# Fitting a Helical Minibinder to a Cupin Surface

How does a helix hold on to a surface made largely of loops, where aromatic rings lie among exposed backbone groups and charges of both signs? It has to cover the rings while giving polar groups partners to replace the water they lose. That is the problem set for an 83-residue minibinder by our target, a bacterial cupin type-2 domain-containing protein.

Target sequence: MASVSPHHLAPKSRIPNNPRYPLLLYKGIAAAANDPLQFFRDRFSEHEWAGSWTNGIYSYHHYHSTSHEVLGVYSGSARLVFGGPGGEEIDVKAGDGVVIPAGVGHCCTWASEDFGVIGAYPQGQEDYDVCTKKDDPEEKKKAIAKVPMPPADPFEGKAGHLLTAWKQEKPFA

Starting binder: SLTLREIAEQLMRELERAVDELDQFGEKYAEAVDFGKRSLAALEAAAAEPNPNLREIIGSLRYQIRHLEQLVRDARDDAAEAQ

This is the structural model for those sequences.
Amino acid sequence: MASVSPHHLAPKSRIPNNPRYPLLLYKGIAAAANDPLQFFRDRFSEHEWAGSWTNGIYSYHHYHSTSHEVLGVYSGSARLVFGGPGGEEIDVKAGDGVVIPAGVGHCCTWASEDFGVIGAYPQGQEDYDVCTKKDDPEEKKKAIAKVPMPPADPFEGKAGHLLTAWKQEKPFA
Amino acid sequence: SLTLREIAEQLMRELERAVDELDQFGEKYAEAVDFGKRSLAALEAAAAEPNPNLREIIGSLRYQIRHLEQLVRDARDDAAEAQ
């Protein structure tokens, strides 16, 4: 059975993170799928997450100030750091998913040779930016606060963990 | 308006330009340049297959372009600070 855990990430090391919305880790959400990549494609499409891509994850700390992001790990394994330098180190493998709120830093520090992830964004947020510690975090906090709620949890739909976890938080000012 | 294939072809040229620009900053970026070249070649091959998934290819091209554009910004900043 899949498990979903929230990870609260306060601003750190010039990475704004998202003090309002926790990052959500969905361990094993596609573990039973014969074709995890197609499972993620179908779930993202069904739940109005779009602009999908397949690749690895950038090896420097970055965040998106304009968009929330979902990742589905369809192959291999990796070690990710969330929240900027010195942040939360999380190992992921095929079948895992993660929802990354706008502003939350992420970085891949190690990946297996066959590591593959599909990424996507809530419909209307596909034209994402790439921000690093060189960007002004106070300026980017303003953009992050304007990013709309997703229409649904990318894995679980309108009754999914994302909407429950994120509706309990106060909006960014 | 452009077809999906025309958009993908524009993005392939854009990715190639980003790779070439990053290469001008030297050895520090050699791994990223090599990765960008291999990624471009793989995405070109995917687009040439029968019945390609052009929307996902477009997304993957944009992902790589944004990666390399950020590295070019960093390289320019580093060069300016050294002056």

All structures and outcomes here are computed, so each verdict rests on a predicted interface and none on an assay.

The binder starts with its third helix against the site. Y63 and H67 meet the target's aromatic residues, while E56, R66, R73 and D74 form salt bridges. Residues belong to the binder unless marked as the target's, and each mutant is made from and compared with the incumbent, the best design so far.

## L68E

Q: What's the predicted binding outcome of L68E?

A: No meaningful shift. Neither leucine nor glutamate at this helix 3 position keeps contact with the target. Q64 gains a hydrogen bond to target N55, but the starting design remains the incumbent.

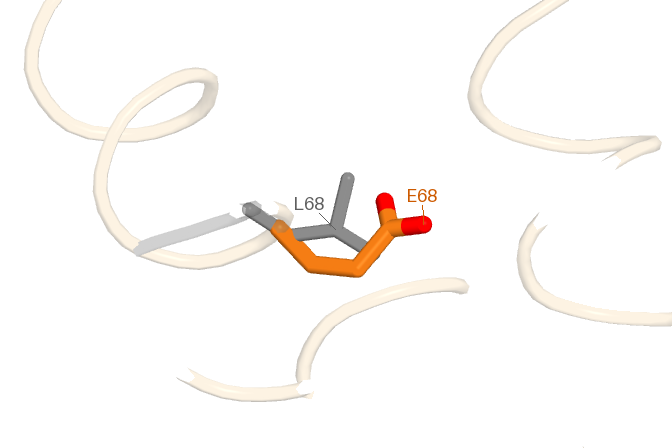
L68E, with the old side chain gray and the new one orange; target residues, blue in close-ups, are too distant to appear here. Only one of the repeated predictions is pictured each time, with dashes for its possible hydrogen bonds; some don't hold up in repeat predictions, and the text doesn't count them.

## D77I

Q: Should we prioritize D77I when choosing which binders to make?

A: Yes; predicted binding rises sharply. Near the end of helix 3, aspartate only grazes target K134, whereas isoleucine packs against it, plausibly using the hydrocarbon stretch of the lysine.

Helix 2 also joins in: E31 hydrogen-bonds to target S59, and F35 rests on target N55 and G56. Although Y63 and R66 lose some backbone hydrogen bonds, this mutant becomes the incumbent.

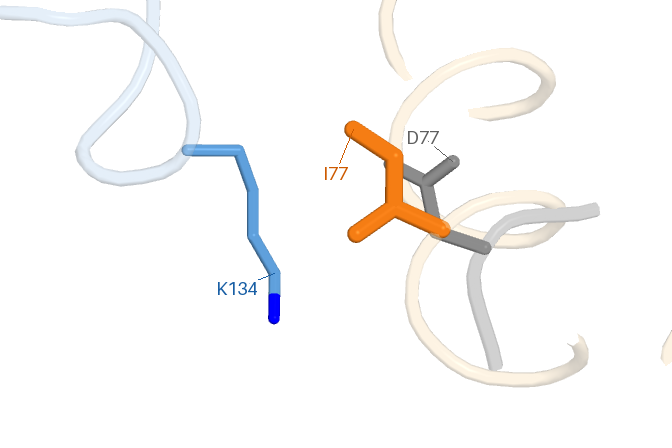
D77I beside target K134.

## E31L+R66M

Q: Would E31L+R66M tighten or loosen the grip on the target?

A: Neither, by prediction, and the incumbent stays. L31 gives up the hydrogen bond to target S59. M66 loses arginine's salt bridge to target D127 and its bond to the backbone of target E126, but lies against target Y128 and D129. Either those polar links contribute little or the packing compensates.

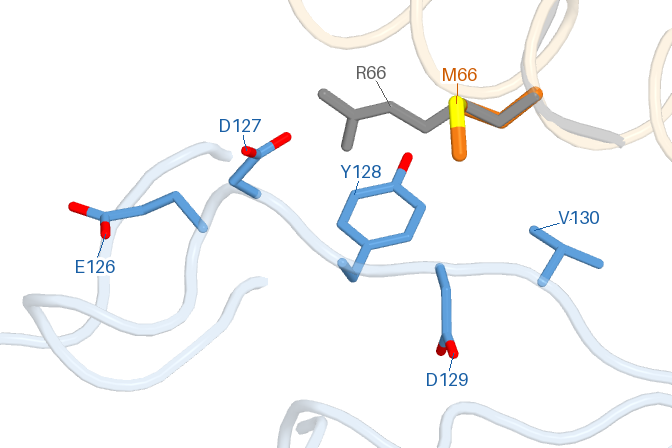
R66M with target residues E126 through V130.

## N53D+Y63H

Q: What happens to binding with N53D+Y63H?

A: A large predicted reduction. In the loop before helix 3, D53 loses asparagine's faint contact with target R41. H63 still meets target W53 and Y58, but no longer packs against target N55 or bonds to the backbone of target G56. This pair alone cannot tell us which mutation does the harm.

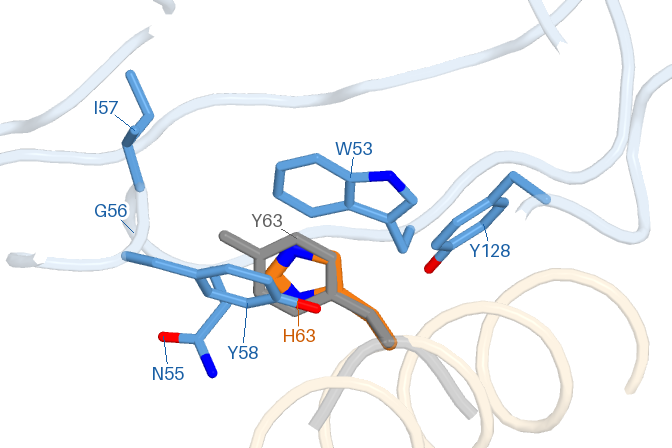
Y63H among target W53, N55, G56, I57, Y58 and Y128.

## E31K+I77L

Q: Does E31K+I77L deserve priority?

A: No; predicted binding falls steeply. K31 loses the bond to target S59, and L77 fails to hold target K134. Since that bond is also absent in the harmless E31L+R66M, suspicion falls on leucine's different branching or the new positive charge, though neither is tested alone.

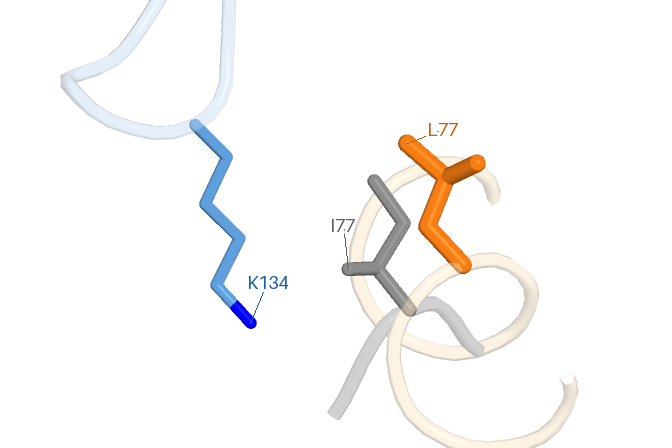
I77L near target K134.

## E56N+L68W

Q: Would E56N+L68W tighten or loosen the modelled grip?

A: Loosen it. Shorter, neutral N56 loses both the salt bridge to target R41 and the packing against target T54. Bulky W68 loses the contact that leucine makes with target Y58 in the incumbent. The binder shifts position and sheds helix 2 contacts, and either mutation could be responsible.

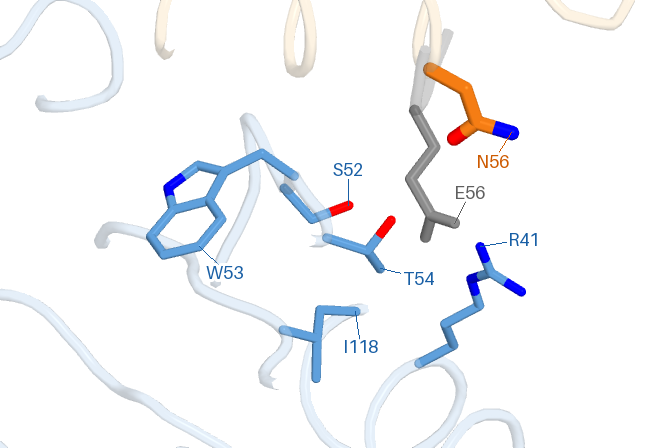
E56N with target R41, S52, W53, T54 and I118.

## Q70A

Q: What's the expected effect of Q70A on binding?

A: No meaningful change. Alanine on helix 3 keeps contact with target V130 but cannot reach target T132 or hydrogen-bond to target D135. R73 picks up a salt bridge to that aspartate, perhaps offsetting the loss. The incumbent keeps its glutamine.

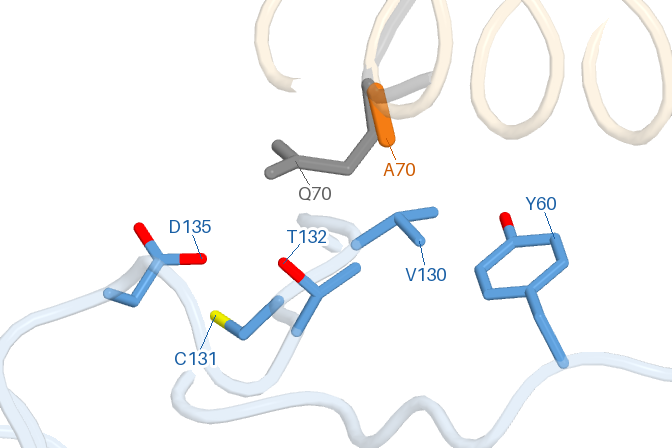
Q70A with target Y60, V130, C131, T132 and D135.

## N53D

Q: Should we prioritize N53D on its own?

A: No; computed binding drops a long way. Both side chains merely brush target R41, so the local contacts don't explain the fall. Farther off, E31, F35 and S39 each lose a contact, suggesting that this loop influences how helix 2 sits.

Because N53D suffices for a large loss, the earlier N53D+Y63H result cannot be pinned on histidine.

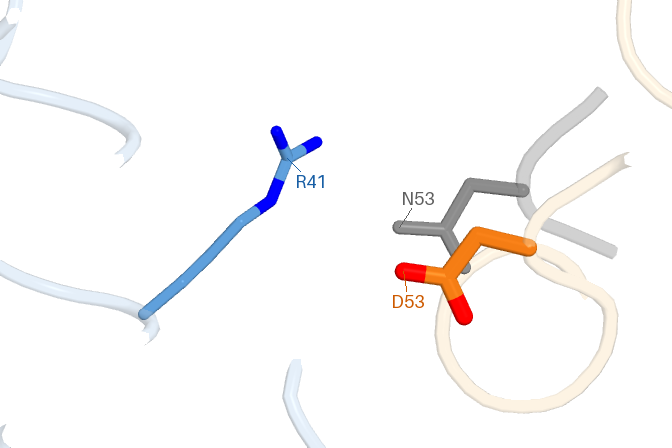
N53D near target R41.

## K37R+Q64V

Q: Would K37R+Q64V strengthen or weaken the hold?

A: Strengthen it, in the prediction. Position 37 on helix 2 has no lasting target contact with either side chain. On helix 3, Q64 hydrogen-bonds to target N55 and Y58, which valine only skims.

The contacts don't account for the gain, and neither mutation can claim it alone. Both join D77I in the new incumbent.

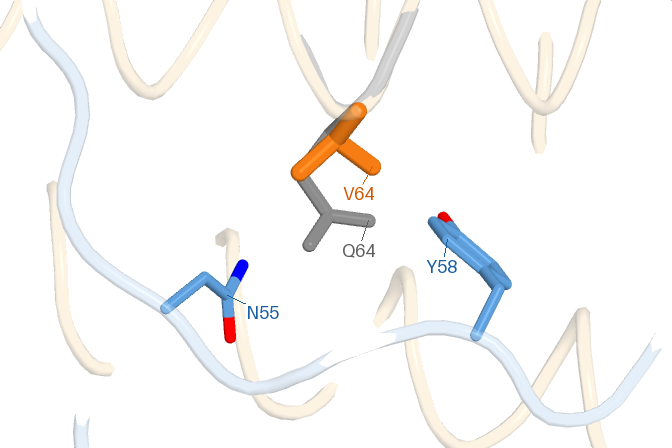
Q64V beside target N55 and Y58.

## L71M+D74Y

Q: What's the binding outcome of L71M+D74Y?

A: A predicted reduction. M71 rests on target Y60 as leucine does. Y74 keeps aspartate's partners, target T132 and K134, and adds target D135. Its helix 3 neighbors lose out, however: Q70 releases target T132 and D135, and I77 releases target K134. The large ring may be crowding them out.

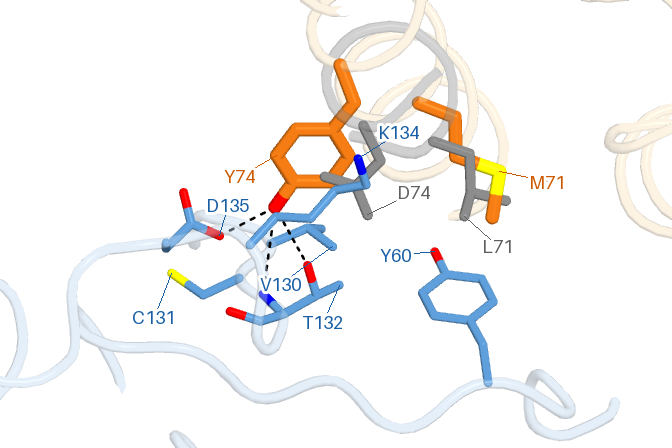
L71M+D74Y with target Y60, V130, C131, T132, K134 and D135.

## G59S+R66A

Q: Is G59S+R66A one to prioritize?

A: Not particularly; predicted binding is about the same. On helix 3, S59 packs against target W53, which glycine scarcely reaches. A66 loses the polar links to target E126 and D127 and most of the contact with target Y128. Arginine again looks dispensable, although serine could be masking a cost.

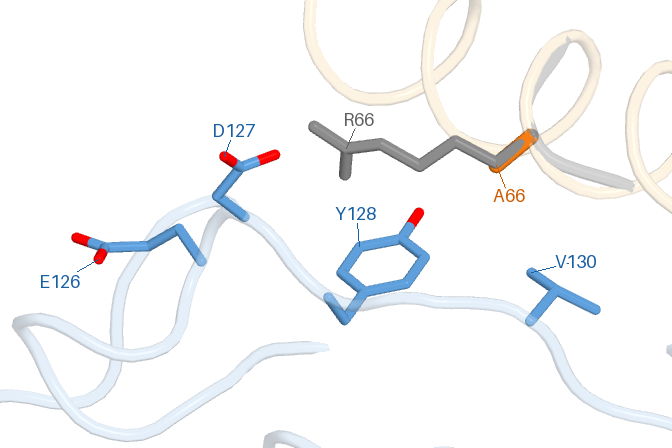
R66A with target E126, D127, Y128 and V130.

## N53W+D74E

Q: Would N53W+D74E tighten or loosen the predicted grip?

A: Loosen it greatly. W53 finds no stable partner, and the longer E74 trades aspartate's hydrogen bond to target T132 for a salt bridge with target K134. E31 and F35 lose contacts, as with N53D. That hints at the loop again, but D74E may share the blame.

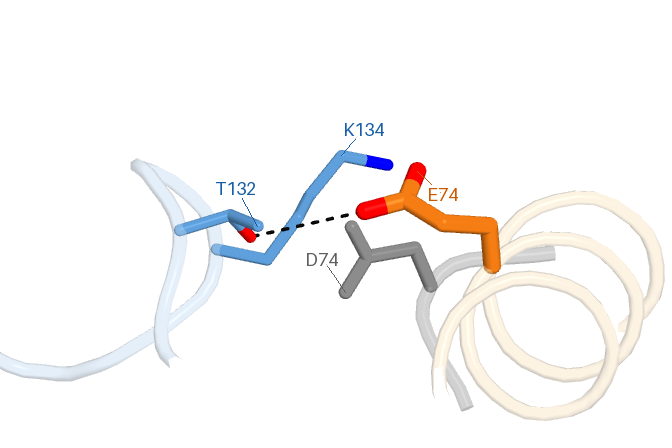
D74E beside target T132 and K134.

## E27P+Q70A

Q: How does binding respond to E27P+Q70A?

A: With no appreciable predicted shift. Position 27 lies in a loop and holds no target residue as either glutamate or proline. A70 again retains only target V130, supporting the inference that glutamine's longer reach is optional.

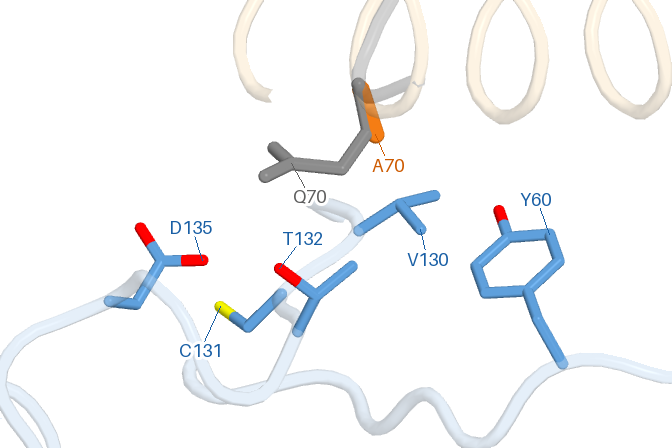
Q70A in this double mutant, with target Y60, V130, C131, T132 and D135.

## R55L+G59Q

Q: Should R55L+G59Q move up the queue?

A: There is no particular reason; expected binding hardly changes. Early in helix 3, L55 loses a glancing contact with target S52. Q59 settles against target G51 and S52 and hydrogen-bonds to the latter's backbone. Meanwhile E56 stops packing against target T54, so gains and losses may cancel.

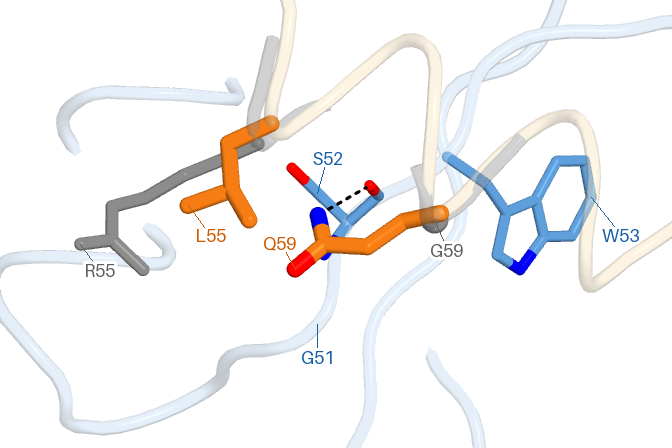
R55L+G59Q with target G51, S52 and W53.

## G59N

Q: Would G59N firm up or relax the grip?

A: Likely neither, as modelled. Asparagine covers target G51, S52 and W53 far more than glycine can and bonds to the backbone of target S52, while S60 loses its packing with target W53. Filling this space brings new contacts without a clear benefit.

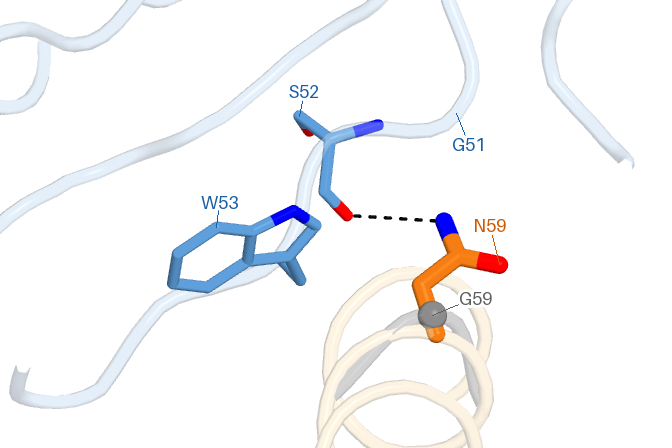
G59N against target G51, S52 and W53.

## R73M

Q: What's the computed binding outcome of R73M?

A: No meaningful shift. In the incumbent, R73 lacks its original salt bridge to target D135 and only brushes target V130. Methionine makes no lasting contact, but there seems little here to lose.

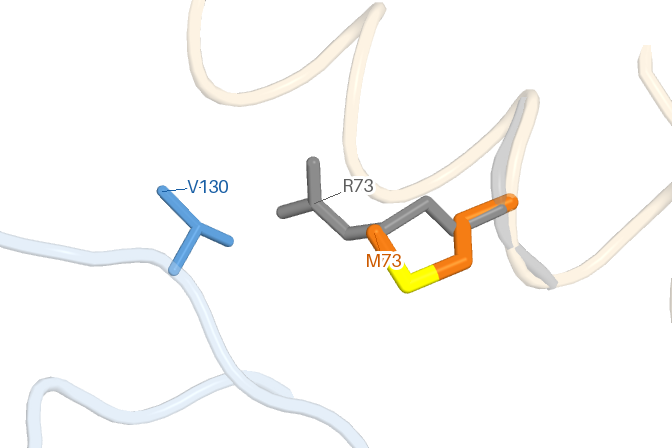
R73M near target V130.

## What this target wants

The best design in the series is D77I+K37R+Q64V. Its interface is confidently modelled, and its predicted binding is far better than that of the starting design.

Final binder: SLTLREIAEQLMRELERAVDELDQFGEKYAEAVDFGRRSLAALEAAAAEPNPNLREIIGSLRYVIRHLEQLVRDARIDAAEAQ

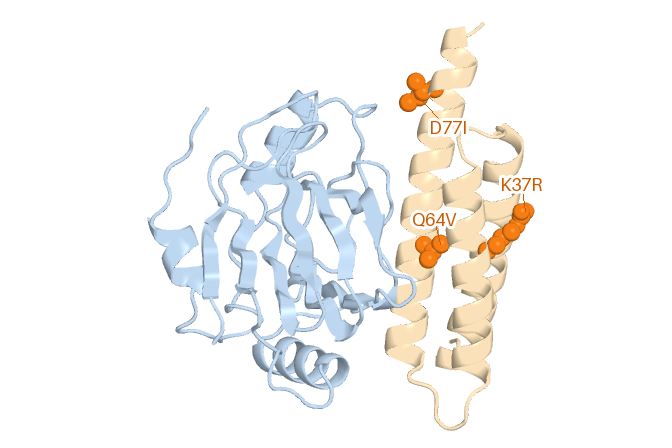
The whole final complex, with the target pale blue, the binder pale orange and side chains that differ from the start as orange spheres.

The predictions favor an aromatic center with polar anchors on either side. Y63 lies against target W53, N55 and Y58, H67 against target Y58, Y60, H62 and V130, and L71 against target Y60. From helix 2, F35 covers target N55 through Y58, while S60 on helix 3 bonds to the backbone of target T54. These roles come from the modelled structure, since no mutant isolates them.

At one end, the favored design pairs acidic E56 with target R41. At the other, it surrounds target K134 with compact D74, branched hydrophobic I77 and acidic D78. The clearest single-mutation evidence supports isoleucine at 77 and asparagine at 53, each over aspartate. V64 and R37 are favored as a pair, while positions 59, 66, 70 and 73 tolerate the replacements tried.

The predictions argue against N53D, and against the combinations that remove the charge at 56, enlarge 74 or put leucine at 77. Most of these poorer mutants also lose helix 2 contacts, so a mutation is best judged by its effect on the whole interface.